Side-chain replacements in a minibinder against a bacterial acylphosphatase

The target was a bacterial acylphosphatase, a small enzyme that hydrolyses acyl phosphates. The site comprised a glycine-containing loop, the helix following it and the nearby C-terminal tail. All structures were computed, and every change in binding described here was a prediction rather than a measurement.

Target sequence: MAIKKKTVKVSHRAHVFYAGRVQGVGFRYTAEKIALEIGLVGWVKNLPDNRVEIVCEGSAVQIQKFLEGIKTSFLGPYIKKVTCNWEKPIGQFKDFSVEFCC

Starting binder sequence: SNIEYKQLPGKGDSGAFKLRLKKKGKKFRIEIRFHTDKGKLILSEKTMKKIAEEIILKAKKPEDISKIVKKVIEKEYPDYKIIDIDFFLEPQ

Here is the predicted structure of the unmutated complex.
């Protein structure tokens, strides 16, 4: 593996919530794999209310590719609702990580 | 069917391992990360093999993988509680 994915300047931020049968199904590790492959930075975590929360930053194209990647993965059938809020980017993330709630 | 298992280096996890297994004529790679209430736990080969065998025999949906991993680890290592499990599932 000689070529790392190019770090893209952060121009967009998405704050995304997934509801449904989304915990205990491999969501977080799958989201991390997709985000790292695309080159997004941010995090994913389980919430106490049984949702999955993602914050990601990158280009608009990268974020859209990430959201589509999750939707078309094996996770897609388990997602009942997606709430996506576009926010002003912060630019402080250096990697994409799985975070523990609280 | 063939079962392969390998420890993986942790990335802040209490433990991580990989399985390659065949179920219903299909081959799968599963990477599992877990956290315990007591930190690092290195699973024996016997425990990883048992998890793979139970997944082949009993798993029908993704949540079953997490439940099987928790059940087998806590049975074989009763002083540990599994507080979190995550996985990546890839058909081969």
């Amino acid at each position: 593996m000689a070529i790392k994915k190019k770090t893209v300047k952060v121009s967009h931020r998405a704050h995304v919530f997934y509801a449904g049968r989304v915990q205990g199904v491999g969501f977080r590790y799958t989201a991390e794999k997709i985000a790292l492959e695309i080159g997004l930075v941010g995090w994913v975590k389980n919430l106490p209310d049984n949702r999955v929360e993602i914050v990601c930053e990158g280009s608009a194209v990268q974020i859209q590719k990430f959201l589509e990647g999750i939707k078309t993965s094996f996770l897609g059938p388990y997602i009942k609702k997606v709430t996506c809020n576009w926010e002003k980017p912060i630019g402080q993330f250096k990697d994409f990580s799985v975070e523990f709630c609280c | 069917s063939n079962i392969e298992y390998k420890q993986l280096p942790g990335k802040g996890d209490s433990g991580a391992f990989k399985l390659r297994l065949k179920k219903k004529g299909k081959k799968f790679r599963i990477e599992i990360r877990f956290h315990t209430d007591k930190g690092k736990l290195i699973l024996s080969e016997k425990t990883m093999k048992k998890i793979a065998e139970e997944i082949i025999l009993k798993a029908k949906k993704p949540e079953d993988i997490s439940k099987i991993v928790k059940k087998v680890i806590e049975k074989e290592y009763p002083d540990y509680k599994i507080i979190d499990i995550d996985f990546f599932l890839e058909p081969q």

The 92-residue binder faced the site mainly with its third and fourth strands and second helix. Each candidate was made from, and compared with, the best design so far.

1. Replacing Ser14 with Ile, in the binder's second strand, was predicted to leave binding essentially unchanged. Serine had no persistent target contact, whereas isoleucine lay against target Phe100. This hydrophobic contact brought no evident advantage here, and the replacement was not kept.

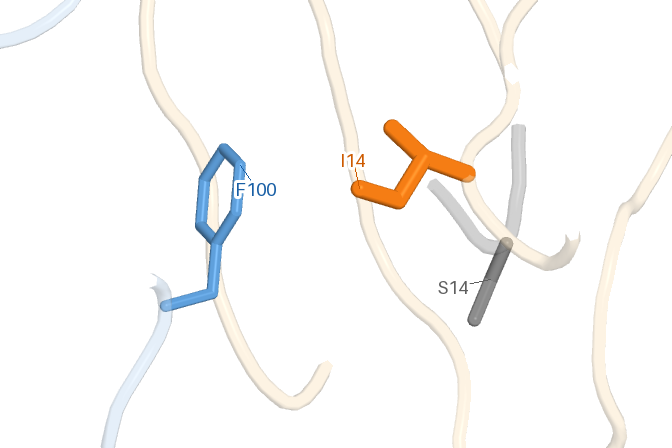
Binder Ser14 to Ile beside target Phe100, with the old side chain in gray, the new one in orange and the target in blue. Throughout, dashed lines are the polar contacts of just the one model drawn; the text counts only contacts that most of the models share.

2. Glu31 to Asp and His35 to Lys in the binder's third strand, with Phe88 to Leu in the fourth, were predicted to strengthen binding. The shorter Asp31 still touched target Tyr29 but lost the hydrogen bond to it and the salt bridge to target Lys33. Lys35 and Leu88 kept their predecessors' partners. Elsewhere, binder Glu63 gained a hydrogen bond to target Tyr78, and binder Arg29 no longer sat near the like-charged target Lys33. These shifts may have helped, but no single replacement could be credited. This became the best design so far.

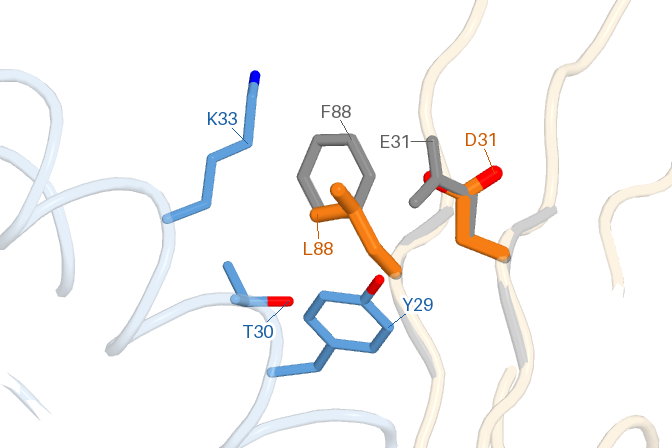
Binder Phe88 to Leu and Glu31 to Asp, with target Tyr29, Thr30 and Lys33.

3. Ser14 to Ile was tried again on the new background, and the candidate was expected to be a much stronger binder. Ile14 again met target Phe100. This time binder Arg33 also reached that ring, while binder Lys35 left it and, along with binder Asp84, hydrogen-bonded to the backbone of target Cys101. The contrast with candidate 1 suggested that isoleucine's value depended on the surrounding residues. This became the best design so far.

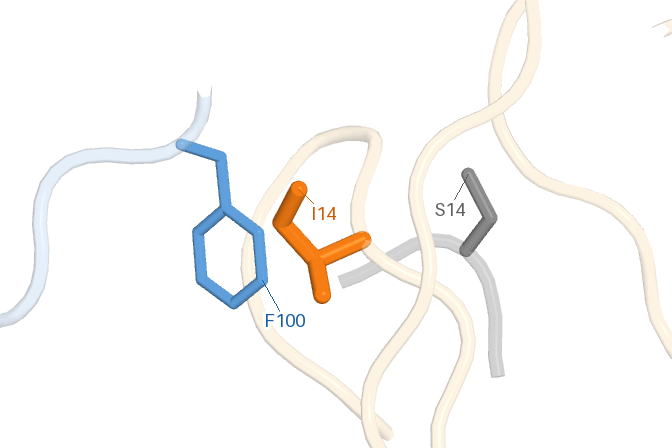
Binder Ser14 to Ile, with target Phe100.

4. Phe87 to Val, in the binder's fourth strand, was predicted to weaken binding greatly. The aromatic ring had rested on target Val25 and Gly26. Valine lost that packing, and a new main-chain hydrogen bond to target Gly26 apparently could not compensate. Phe87 was retained.

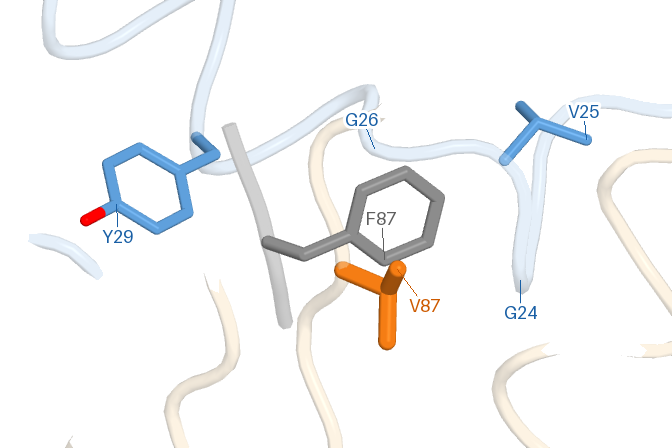
Binder Phe87 to Val, with target Gly24, Val25, Gly26 and Tyr29.

5. The candidate combining Lys35 to Gln, Phe87 to Val and Leu88 to Phe was expected to be a much weaker binder and was dropped. It could not be placed reliably on the target, so its contacts were unknown. Val87 had been damaging alone and was a plausible cause, though the other replacements may have contributed.

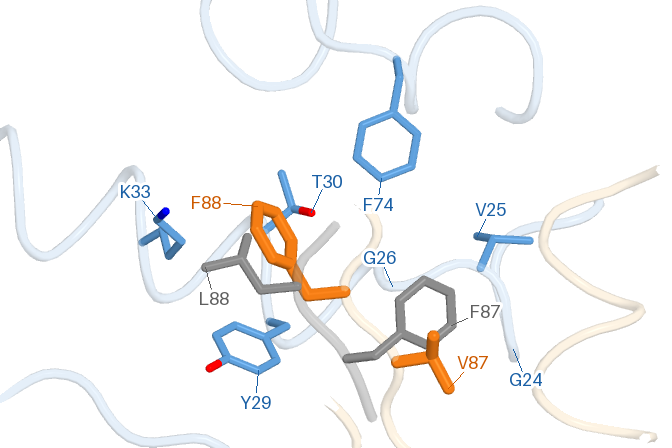
Binder Leu88 to Phe and Phe87 to Val, with target residues including Val25, Gly26, Tyr29 and Lys33.

6. Arg33 to Lys in the binder's third strand, with Ile83 to Val and Asp86 to Glu in the fourth, was predicted to weaken binding sharply. Lys33 of the binder hydrogen-bonded to target Tyr29 but lacked arginine's salt bridge to target Glu32. Val83 touched target Cys101, and Glu86 added contacts including a salt bridge to target Arg28. The lost bridge may have outweighed these gains, but the effects were not separated. None was kept.

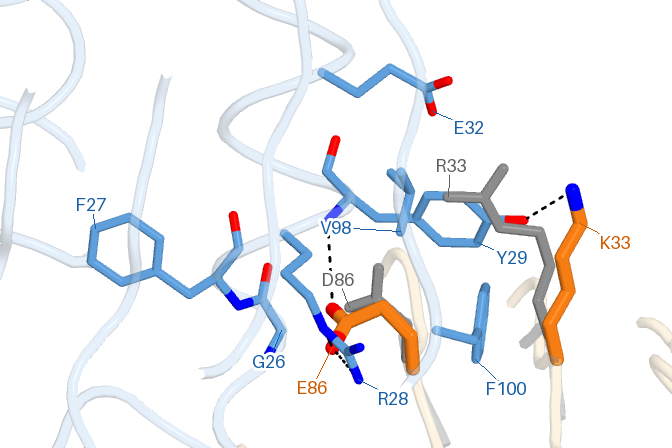
Binder Asp86 to Glu and Arg33 to Lys, with target residues including Arg28, Tyr29, Glu32 and Phe100.

7. With Ile83 to Val, Leu88 to Ala and Glu90 to Asp, all in its fourth strand, the design was expected to be a far weaker binder. Val83 met target Cys102, and Ala88 still touched target Tyr29 and Lys33, though with less hydrophobic surface to offer. Asp90 lost the salt bridge that glutamate had made to target Lys33. Any of these shortenings could have mattered, and all were discarded.

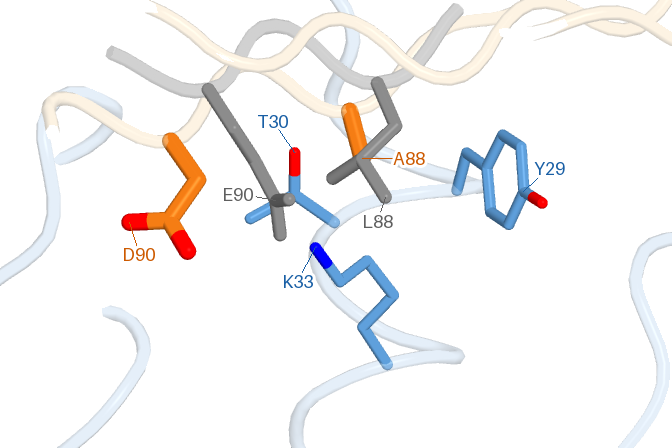
Binder Leu88 to Ala and Glu90 to Asp, with target Tyr29, Thr30 and Lys33.

8. Ile14 to Ser and Leu19 to Ala in the binder's second strand, with Asp31 to Pro in the third, were predicted to weaken binding greatly. Ser14 gave up the contact with target Phe100, undoing the replacement in candidate 3. Position 19 had no lasting target contact either way, and Pro31 still touched target Tyr29. Both might have disturbed the binder's sheet, particularly proline, which lacks a backbone hydrogen-bond donor. The candidate was dropped.

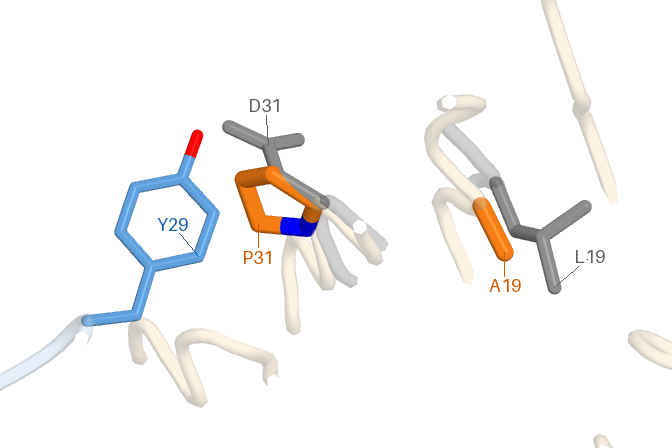
Binder Asp31 to Pro and Leu19 to Ala, with target Tyr29.

9. Asp86 to Thr, in the fourth strand, gave what was expected to be a stronger binder. Like aspartate, threonine nestled among target Arg28, Tyr29 and Phe100 and hydrogen-bonded to the Tyr29 backbone. Binder Arg33 gained a hydrogen bond to target Tyr29, and binder Lys35 regained target Phe100. A compact, uncharged side chain perhaps suited these partly aromatic surroundings better. This became the best design so far.

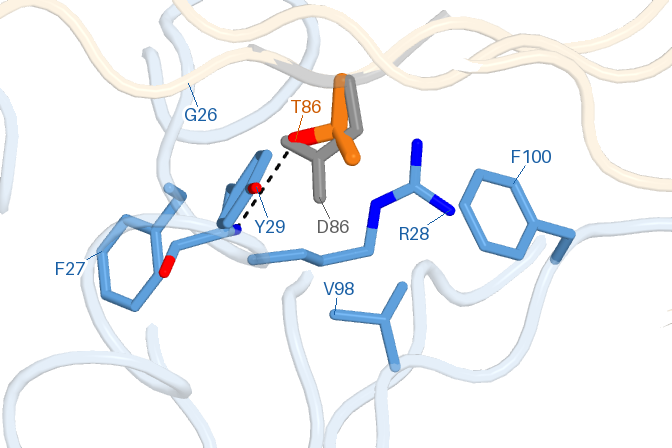
Binder Asp86 to Thr, with target residues including Arg28, Tyr29 and Phe100.

10. Together, the binder replacements Lys35 to Arg, Leu88 to Met and Glu90 to Leu were predicted to weaken binding substantially. Arg35 kept the hydrogen bond to the backbone of target Cys101 but not that to Cys102, Met88 lost contact with target Thr30, and neutral Leu90 could not form the salt bridge to target Lys33. The share of each loss was unresolved, and none of the replacements was retained.

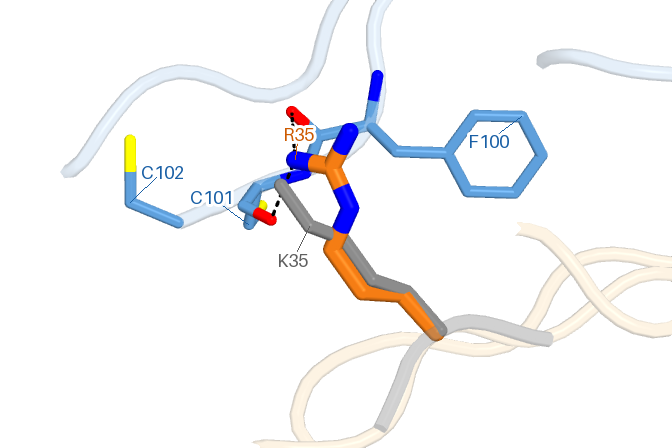
Binder Lys35 to Arg, with target Phe100, Cys101 and Cys102.

11. Glu63 to Asn, in the binder's second helix, was predicted to weaken binding severely. Glutamate had formed a salt bridge with target Arg21 and leaned on target Val25, whereas the candidate had no dependable bound arrangement. The shorter, neutral asparagine presumably removed an electrostatic anchor. Glu63 stayed.

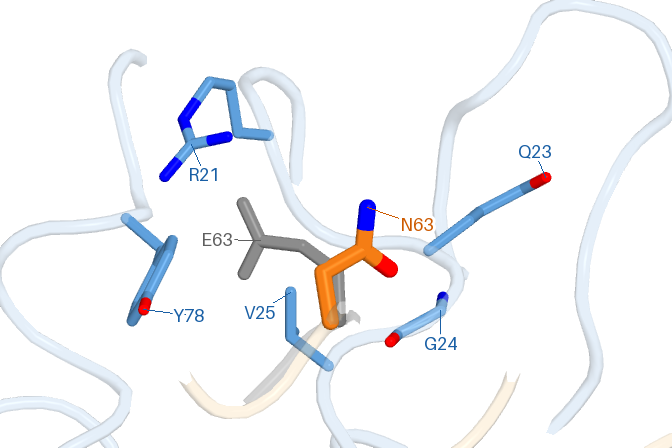
Binder Glu63 to Asn, overlaid on the earlier design's pose, with target residues including Arg21, Val25 and Tyr78.

12. After replacement of Ile85 with Tyr in its fourth strand, the design was expected to be a weaker binder. Both residues hydrogen-bonded to target Arg28 through their own backbone. Binder Lys35 lost target Phe100 while binder Pro62 gained target Phe74, so the contacts offered no clear explanation. Ile85 was kept.

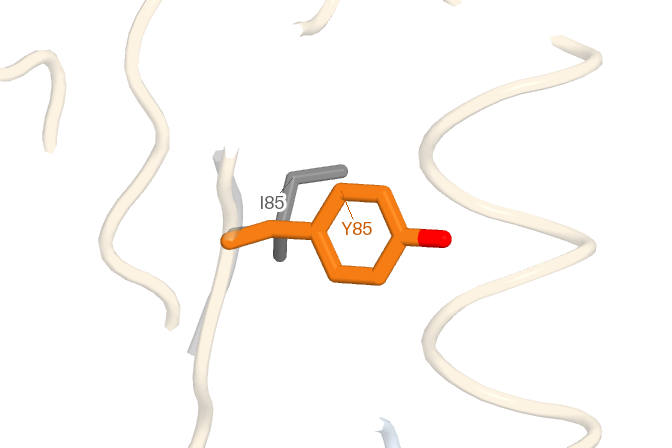
Binder Ile85 to Tyr, with no target residue near enough to be drawn.

13. Lys11 to Asn, in a binder loop, left predicted binding about the same. Lysine had only grazed target Asp95, and asparagine made no consistent contact, as might be expected at a peripheral position. The replacement was not carried forward.

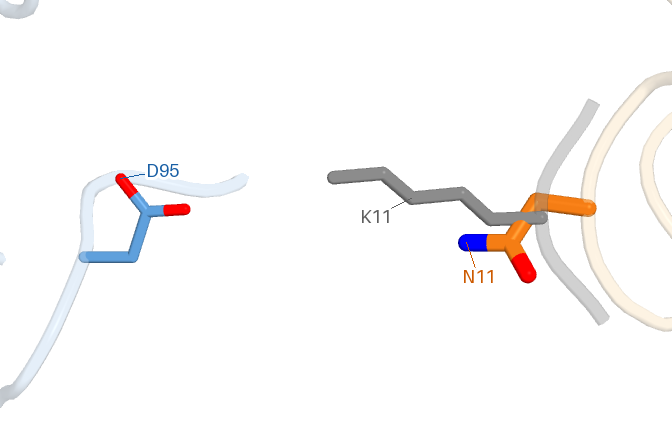
Binder Lys11 to Asn, with target Asp95.

14. Thr86 to Tyr produced what was expected to be a much weaker binder. Its placement on the target was uncertain. The large ring probably did not fit where threonine had sat among target Arg28, Tyr29 and Phe100, and Thr86 was retained.

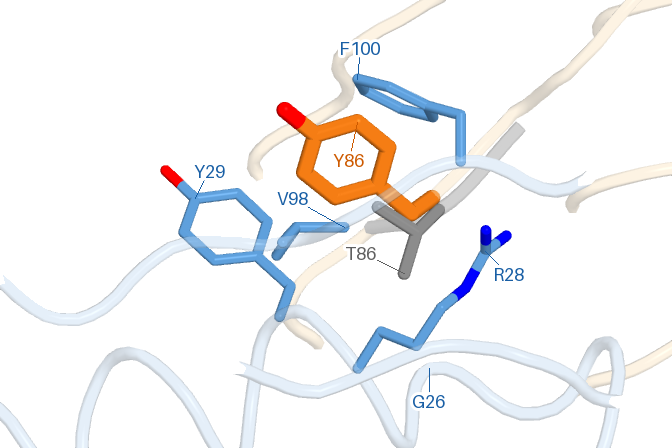
Binder Thr86 to Tyr, with target residues including Arg28, Tyr29 and Phe100.

15. Pro62 to Ala in the binder's second helix, with Ile85 to Val and Phe87 to Lys in its fourth strand, was predicted to weaken binding greatly. No trustworthy complex emerged. Pro62 had touched target Val25 and Tyr78, and Phe87 had covered target Val25 and Gly26. Trimming this nonpolar patch while adding a charge was a likely, but not isolated, cause. The candidate was discarded.

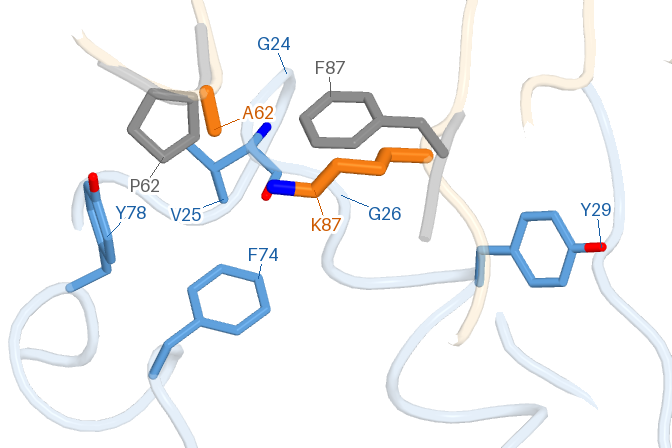
Binder Phe87 to Lys and Pro62 to Ala, overlaid on the earlier design's pose, with target residues including Val25, Gly26 and Tyr78.

16. With Phe87 to Leu, the candidate was expected to be a far weaker binder and was not kept. Its bound position could not be modelled with confidence. Since leucine, like valine, is hydrophobic, the surface at target Val25 and Gly26 seemed to need the size or flatness of an aromatic ring as well.

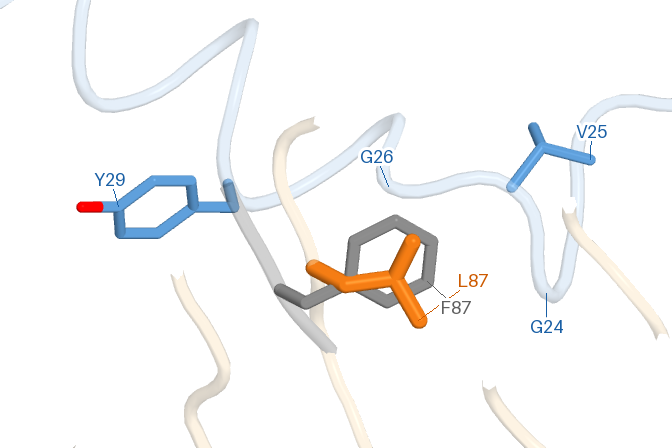
Binder Phe87 to Leu, with target Gly24, Val25, Gly26 and Tyr29.

17. Arg33 to Glu, a charge reversal in the binder's third strand, was predicted to weaken binding sharply. Glutamate still lay against target Tyr29 and Phe100 but lost the hydrogen bond to the tyrosine. The salt bridge with target Glu32 gave way to two neighbouring negative charges, whose repulsion probably contributed. Arg33 was retained.

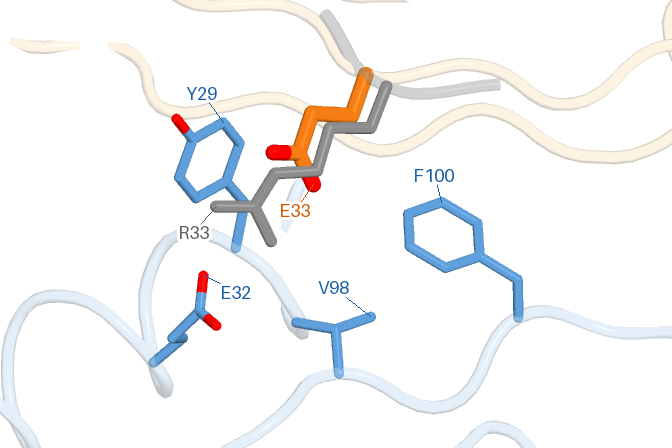
Binder Arg33 to Glu, with target Tyr29, Glu32, Val98 and Phe100.

18. Glu90 to Asp, in the binder's fourth strand, was predicted to weaken binding greatly and was not kept. Glutamate had lain along target Lys33 and formed a salt bridge with it, whereas aspartate, one methylene shorter, scarcely reached it. Length thus appeared to matter even with charge preserved, which may also have contributed to the outcome of candidate 7.

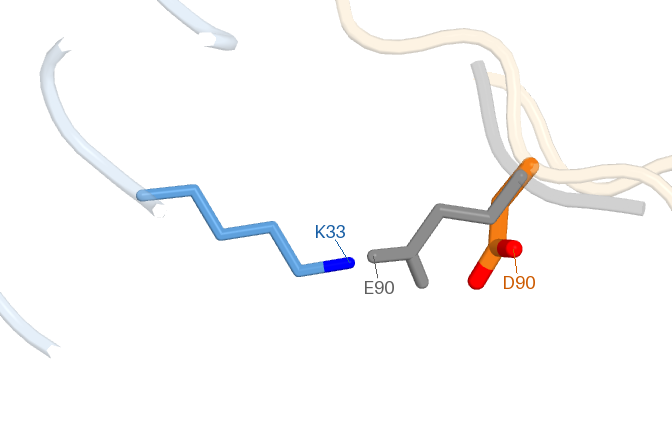
Binder Glu90 to Asp, with target Lys33.

Candidate 9 was the best design overall, carrying Ser14 to Ile, Glu31 to Asp, His35 to Lys, Asp86 to Thr and Phe88 to Leu. Its interface was modelled with confidence, and it was expected to be a much stronger binder than the starting design.

Final binder sequence: SNIEYKQLPGKGDIGAFKLRLKKKGKKFRIDIRFKTDKGKLILSEKTMKKIAEEIILKAKKPEDISKIVKKVIEKEYPDYKIIDITFLLEPQ

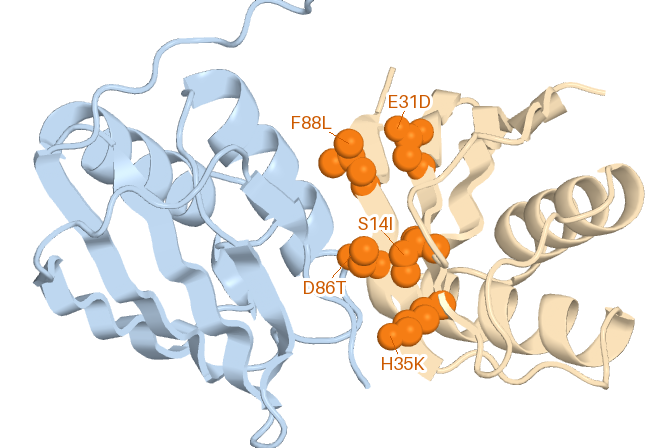
The whole final complex, with the target in pale blue, the binder in pale orange and side chains differing from the start as orange spheres.

The predictions favored a binder that covered the target's nonpolar surfaces and paired with the charges around them. On the binder, this meant aromatic Phe87 over target Val25 and Gly26, and small, neutral, hydrogen-bonding Thr86 beside the backbone of target Tyr29. Hydrophobic Ile14 against target Phe100 helped only once binder Asp31, Lys35 and Leu88 were present. Those three were favored as a group, with Lys35 holding the target's tail and the others meeting its helix. Long, complementary side chains were preferred for the salt bridges: binder Arg33 with target Glu32, binder Glu63 with target Arg21, and binder Glu90 with target Lys33. The predictions argued against smaller aliphatic residues at binder position 87, tyrosine at 85 or 86, and replacements that shortened, neutralized or reversed those charged side chains.